# Reshaping a nanobody against the quinol monooxygenase YgiN

Our target is the quinol monooxygenase YgiN from Actinomycetes. The site we are looking at runs along a helix, through a loop and onto a strand.

Here is the target: MSFVQVIEFDTQREEDVQRLMDEWRETTAGESTATHTTLTREHGRPGHYVTIVQFPSYEEAMRNSRLPETDEMSRRMQELCDGPPRFLDLDVIRDEDL

And here is our starting binder, a nanobody of 117 residues: QLQLVESGGGLVQAGGSLRLSCTASGSVQNMGWFRQGPGKEREFVASIYVENGRTYYVDSVKGRFTISRDNAKNTLYLQMNSLKSEDTAVYYCAALALDPSDGRAHWGKGTRVTVSS

Backbone model:
């Protein structure tokens, strides 16, 4: 059953967040279990962002979260944020192409 | 609404120690300490994930500061050792409510730490 993690955060440093995500992708190449990532800015709410990350399963998402590179990214991400980020761990129960 | 109350700030000589406390009025997912020095923007200091106890620190405080939590008292601590003048700041406790419908970070009023040389 596929799995989605949603990460909500506030920042004034979007460019730095994007660079950190690029760095994470490069340093975890071949080790990360994420299949897709989407970074969004909430329409009408300046400074609020939502990252959506897809995984093959809950177990694969937890394996990714335990990678040293992901842990370091989490630390550095918190330095860029205006407060702690929120995590939502979501089981995919319906996924369709339209 | 989630409320956060900090205490433990004060005036201390360089090389000294202080312990900050922050008590939350409700269930939280994450808690952390942020600080704002004179003329500076607020910066991250340390955080702890309530679920698994995992901790993170900004590089400048590693080895000197220790974040911890008393789950029974719903209280966050920051033990600050080997204090330096650059640690002078107002320290803020921040937390996310466990209820996901409350998506905002909540902040305490702050507690002032002054490190004299």
């Amino acid at each position: 059953m596929s799995f989605v993690q949603v990460i909500e955060f506030d920042t004034q440093r979007e460019e730095d967040v994007q660079r950190l995500m690029d760095e994470w992708r490069e340093t975890t190449a071949g080790e990360s279990t994420a299949t897709h990532t989407t970074l969004t800015r909430e329409h009408g709410r300046p400074g609020h962002y939502v990252t959506i990350v897809q995984f093959p399963s809950y177990e694969e998402a937890m394996r990714n979260s335990r990678l040293p590179e992901t842990d370091e990214m989490s630390r550095r991400m918190q330095e860029l944020c205006d407060g702690p980020p929120r995590f939502l761990d979501l089981d995919v129960i319906r996924d369709e192409d339209l | 609404q989630l409320q956060l109350v900090e205490s433990g700030g004060g005036l201390v000589q360089a090389g000294g120690s202080l312990r900050l406390s922050c008590t939350a009025s409700g269930s939280v997912q994450n808690m952390g300490w942020f600080r704002q020095g004179p003329g500076k923007e607020r910066e991250f200091v340390a955080s702890i994930y309530v679920e698994n106890g995992r901790t993170y620190y900004v590089d400048s405080v590693k080895g000197r500061f220790t974040i911890s939590r008393d789950n029974a008292k719903n209280t966050l601590y920051l033990q600050m050792n080997s204090l330096k003048s650059e640690d002078t700041a107002v320290y803020y406790c921040a937390a996310l409510a466990l209820d996901p419908s409350d998506g905002r970070a909540h902040w305490g009023k702050g507690t002032r730490v002054t490190v004299s040389s």

Residues are numbered sequentially along each chain, not by an antibody scheme. Every structure and binding outcome here is computed, not measured. Each design makes one or two swaps in the parent sequence, meaning the best binder so far.

## 1. Y56L/G103A

We begin at the target's helix, where binder Y56 hydrogen-bonds to D71 and rests against D71, S74 and R75. G103 only grazes target R86. With both swapped, predicted binding is reduced, so we keep the parent sequence. No reliable pose emerges. Leucine may cover the helix less well than a flat ring, though either swap could be responsible.

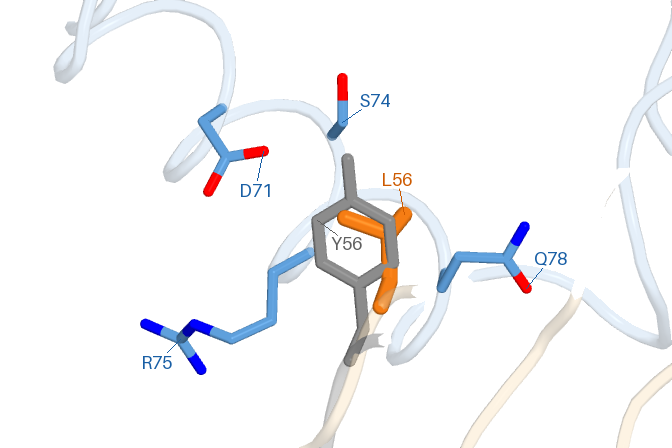
Y56L, with the old side chain in gray, the new one in orange, and target D71, S74, R75 and Q78 in blue. Each close-up shows one of several predicted models, with close polar atoms joined by dashes; the description keeps to bonds found in a majority of the models.

## 2. S47G

Binder S47 hydrogen-bonds to target Q78, and glycine removes its side chain. This swap is predicted to impair binding. The complex cannot be modelled with confidence, but the change is isolated, suggesting that the hydroxyl matters or that glycine loosens the local backbone.

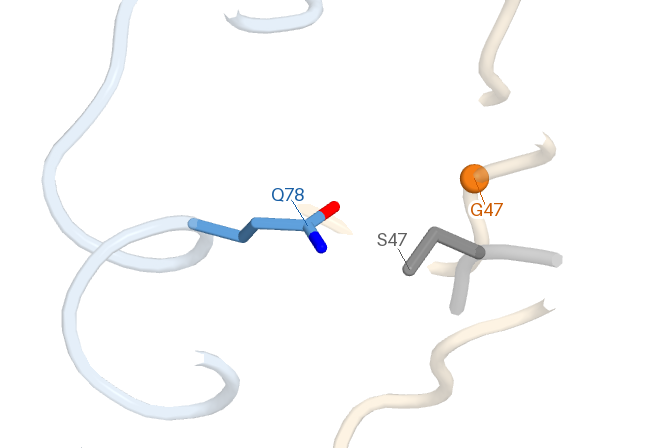
S47G beside target Q78.

## 3. N30I/D99W

Binder N30 lies against target P84 and hydrogen-bonds to the backbone of P85, while D99 brushes target R86. Predicted binding is reduced, and there is no dependable pose to inspect. Isoleucine cannot make a side-chain hydrogen bond, and tryptophan may crowd the target's strand.

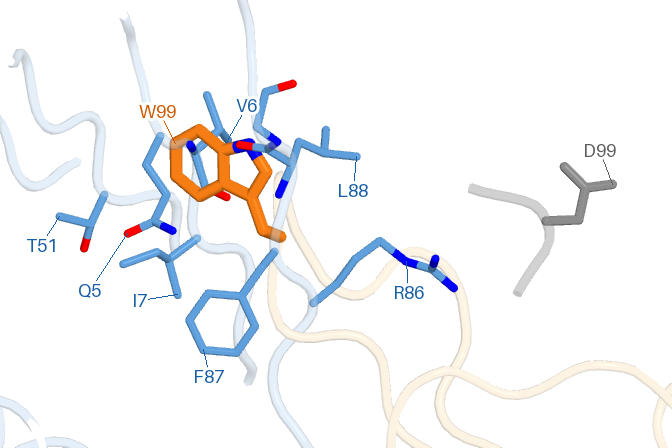
D99W laid onto the parent's pose, near target residues including R86, F87, L88 and D89.

## 4. Y56F/D99N

Now we remove the hydroxyl that links Y56 to target D71, and neutralize D99 at the edge of target R86. Predicted binding is essentially unchanged, and the parent sequence stays. F56 sits against target S74, R75 and Q78, which suggests the ring can manage without its hydroxyl. At target R86, binder P100 gains a contact while D102 loses a backbone hydrogen bond.

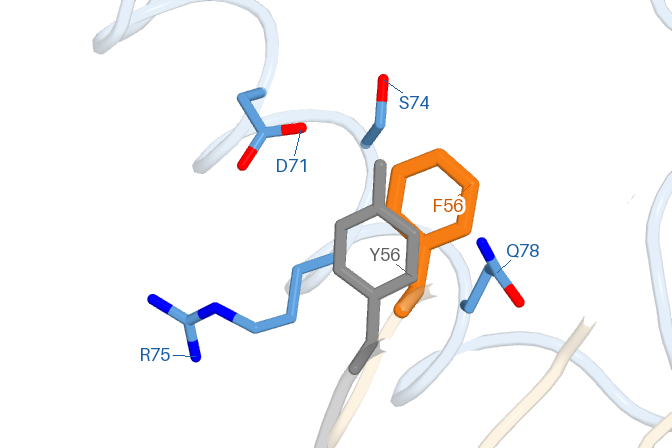
Y56F with target D71, S74, R75 and Q78.

## 5. L98Y/R104Q

These swaps lie in the binder's long third loop, CDR3, where L98 skims target R86 and R104 skims target R45. They leave predicted binding about the same and are not kept. Both new side chains remain peripheral, which probably explains the tolerance, although binder F34 picks up target P84 and binder V58 reaches target E79.

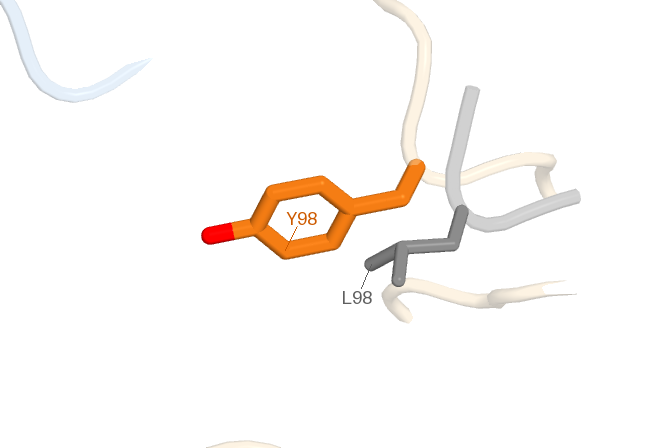
L98Y, with no target residue close enough to draw.

## 6. Y56M/A97D

Here a flexible chain replaces the Y56 ring on the target's helix, and aspartate replaces A97, whose backbone hydrogen-bonds to target R86. The pair is predicted to impair binding, and the binder's placement becomes uncertain. Losing the ring is a plausible cause, as is adding charge to an already acidic loop.

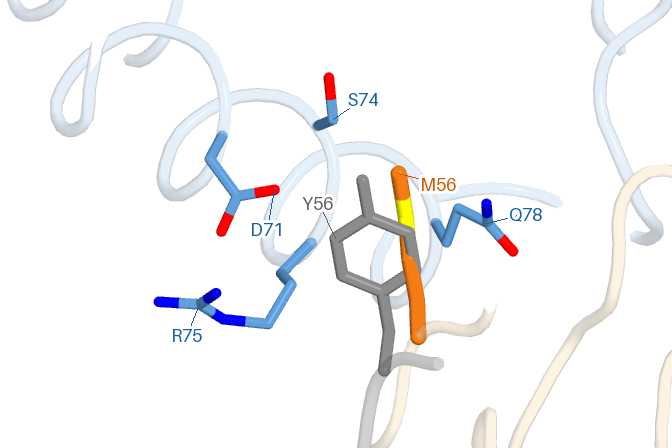
Y56M facing target D71, S74, R75 and Q78.

## 7. A97P/G103I

Both positions face target R86, A97 through its backbone hydrogen bond and G103 only faintly. Predicted binding is reduced, with no trustworthy pose. Proline restricts the backbone and isoleucine adds bulk where there was none, so either might distort CDR3.

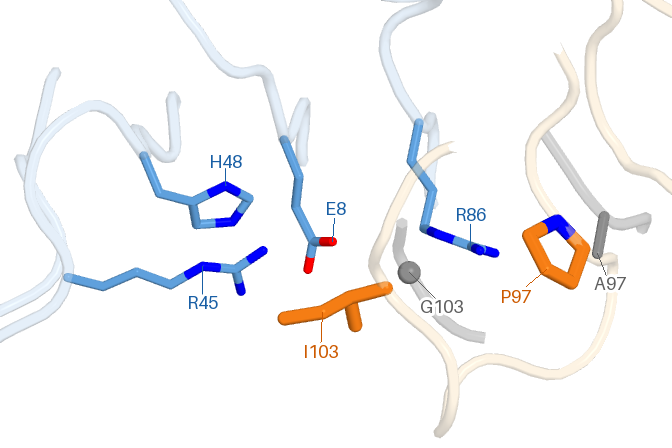
A97P/G103I with target E8, R45, H48 and R86.

## 8. Q29Y/R104Y

Binder Q29 hydrogen-bonds to the backbone of target F87, whereas R104 hardly reaches target R45. Putting tyrosine at both is predicted to impair binding. Without a reliable complex we can only infer why: a rigid ring may not meet the strand as glutamine does.

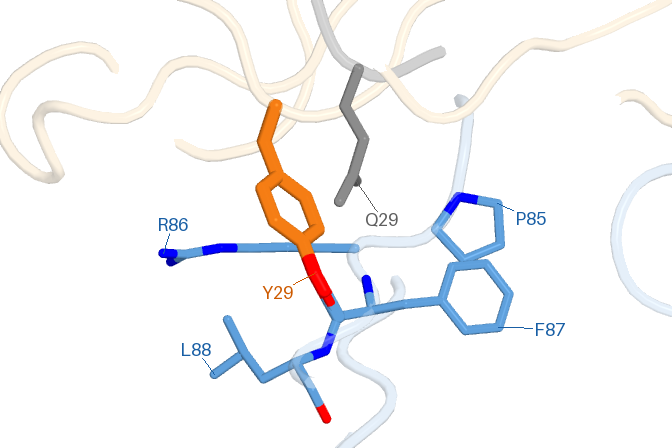
Q29Y alongside target P85, R86, F87 and L88.

## 9. N30D/Y56L

N30, bonded to the backbone of target P85, becomes acidic, and Y56 on the target's helix becomes leucine. Predicted binding is reduced, so our parent sequence is still the starting one. The new contacts are unresolved. Y56L is shared with design 1, which casts suspicion on it, but aspartate also lacks asparagine's side-chain hydrogen-bond donor.

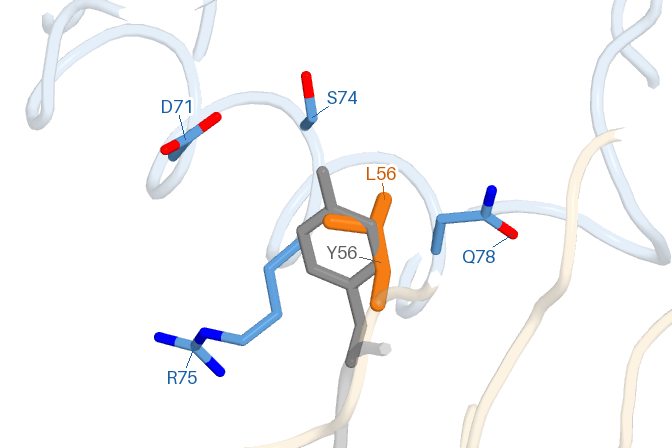
Y56L near target D71, S74, R75 and Q78.

## 10. L96S

Binder L96 presses against target P84, P85 and R86. What happens with a small, polar serine there? Predicted binding is greatly improved, and this becomes the parent sequence.

S96 hydrogen-bonds to the backbone of target P85 and still touches R86. Binder A94 now meets target P84, and a backbone hydrogen bond to target R86 passes from A97 to P100. The likely lesson is that this proline-rich stretch offers a polar backbone, which a small hydroxyl side chain can satisfy while letting its neighbors settle in.

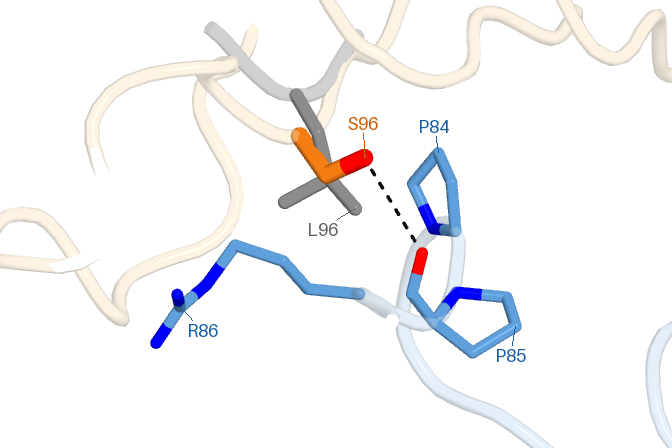
L96S with target P84, P85 and R86.

## 11. Y56E/P100W

In this parent sequence, Y56 spans target D71, S74, R75 and Q78, and the P100 backbone bonds to target R86. Swapping both is predicted to impair binding severely, and no convincing pose remains. Glutamate gives up the ring and may repel target D71, while tryptophan could disturb a turn shaped by proline.

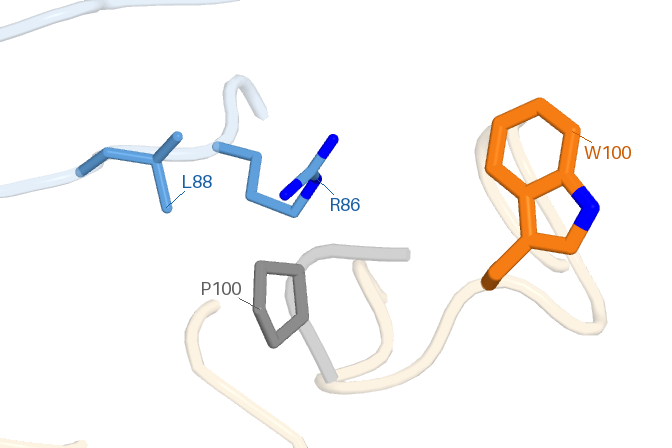
P100W laid onto the parent's pose, with target R86 and L88.

## 12. Y56F/R104G

Y56 loses the hydroxyl that bonds to target D71, and R104, marginally touching target R45, loses its side chain. Predicted binding is roughly unchanged, so neither swap is carried forward. F56 keeps its place against target S74, R75 and Q78, again pointing to the ring as the useful part. G104 grazes target D10 and R45, and the backbone bond from binder D102 to target R86 disappears.

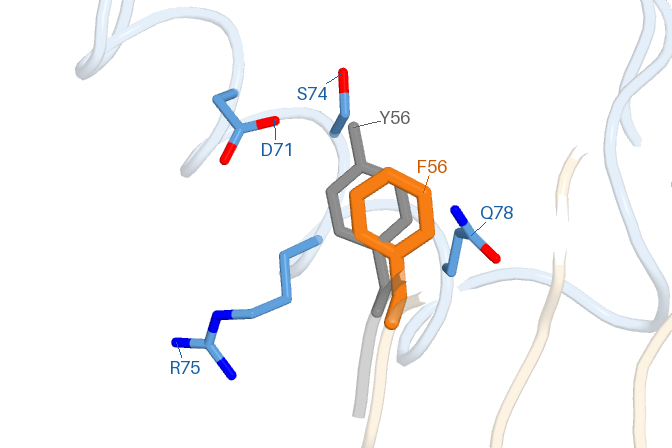
Y56F beside target D71, S74, R75 and Q78.

## 13. N30Y/G103T

N30 hydrogen-bonds to the backbone of target P85, and G103 has glancing contacts with target E8, R45, H48 and R86. Together the swaps are predicted to improve binding, and both enter the parent sequence.

Y30 lies on target P84 and P85 and hydrogen-bonds to Q78, while T103 leans on target R86. Binder F34 gains target D82 and V58 gains target E79, although binder D59 now sits near that same negative E79. Tyrosine may offer a combination of packing and polar reach that isoleucine and aspartate lack, but we cannot separate its effect from threonine's.

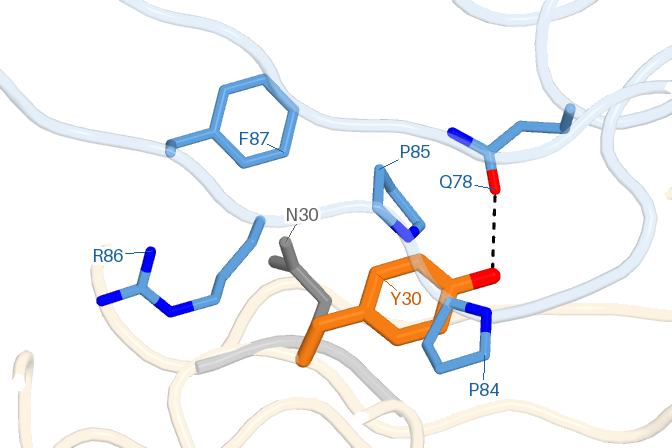
N30Y with target Q78, P84, P85, R86 and F87.

## 14. D102G

At this point binder D102 makes only a faint contact with target R86. With glycine there, predicted binding is sharply reduced, and the aspartate stays. G102 has no lasting contact and the binder shifts, separating F34 from target D82 and breaking the hydrogen bonds from Y49 to target Q78 and from P100 to target R86. The old contact hardly explains so large an effect; perhaps aspartate holds CDR3 in shape.

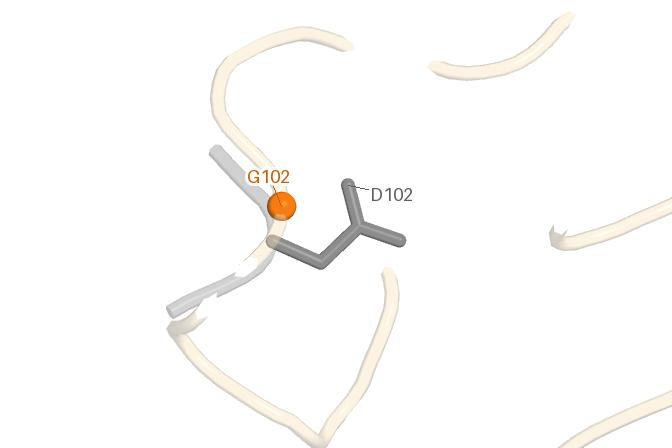
D102G, with the old binder laid onto the new pose and no target residue close enough to draw.

## 15. Y49F/N52S

Binder Y49 hydrogen-bonds to target Q78 and rests against F87, while N52 has no consistent partner on the target. Predicted binding is improved, and we carry both swaps forward. F49 keeps target F87 but gives up the hydrogen bond, and S52 still has no stable contact. Binder K62 is no longer close to target R75, which may ease repulsion, but the contacts do not clearly explain the gain or assign it to either swap.

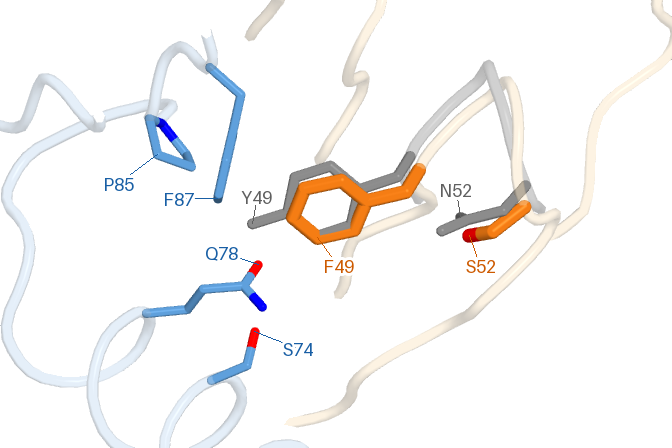
Y49F/N52S with target S74, Q78, P85 and F87.

## 16. V28T

Binder V28 makes no persistent contact with the target, and threonine is a polar residue of similar shape. Predicted binding is effectively unchanged, so the parent sequence stands. T28 finds no regular partner either, the probable reason it matters so little.

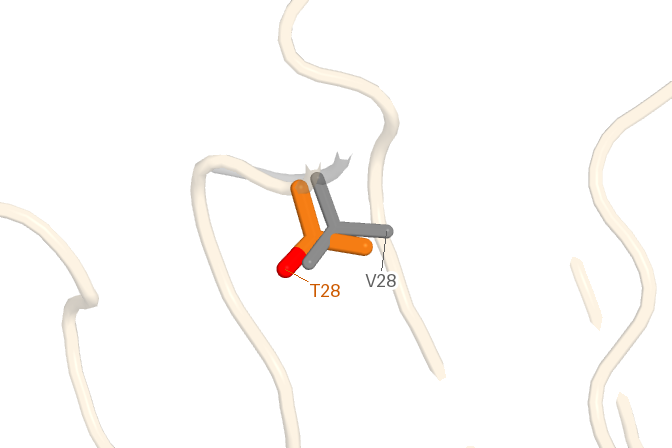
V28T, with no target residue near enough to show.

## What this target wants from a binder

The best design carries N30Y/Y49F/N52S/L96S/G103T. Its modelled interface is confident, and predicted binding is greatly improved over the start.

Here is its sequence: QLQLVESGGGLVQAGGSLRLSCTASGSVQYMGWFRQGPGKEREFVASIFVESGRTYYVDSVKGRFTISRDNAKNTLYLQMNSLKSEDTAVYYCAASALDPSDTRAHWGKGTRVTVSS

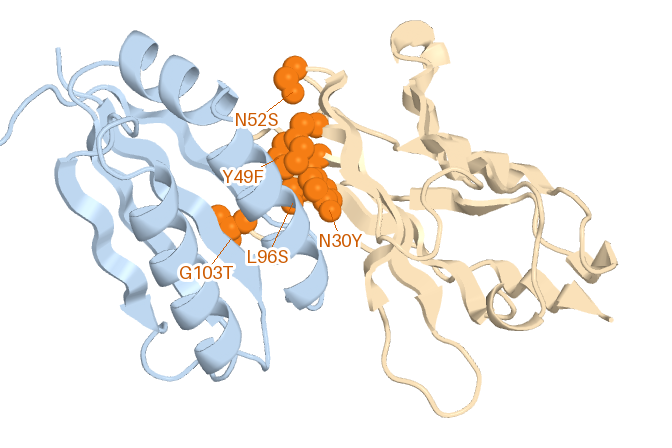
The final complex, with the target in pale blue, the binder in pale orange, and side chains that differ from the start as orange spheres.

Along the target's loop and strand, the predictions favor hydrogen bonds to the backbone. The clearest case is a small, polar serine at binder position 96, bonding to target P85, while Q29 does similar work at target F87. Binder Y30, A94, A105 and W107 gather around target P84, and the backbones of binder D99, P100 and D102 hold target R86.

On the target's helix, they favor an aromatic ring at binder position 56, either tyrosine or phenylalanine, and serine at 47 for target Q78. Binder F44 covers target Q78 and E79, and binder R54 and D59 form salt bridges with target D71 and R75 respectively, though no swap tests these. Y30 with T103, and F49 with S52, are favored as pairs.

What the predictions most clearly disfavor is glycine at binder position 47 or 102. Nonaromatic residues at 56, aspartate or proline at 97, tryptophan at 99 or 100, and tyrosine at 29 also look risky, though each appears only alongside another swap. And as D102 shows, a residue that scarcely meets the target can still matter a great deal to predicted binding.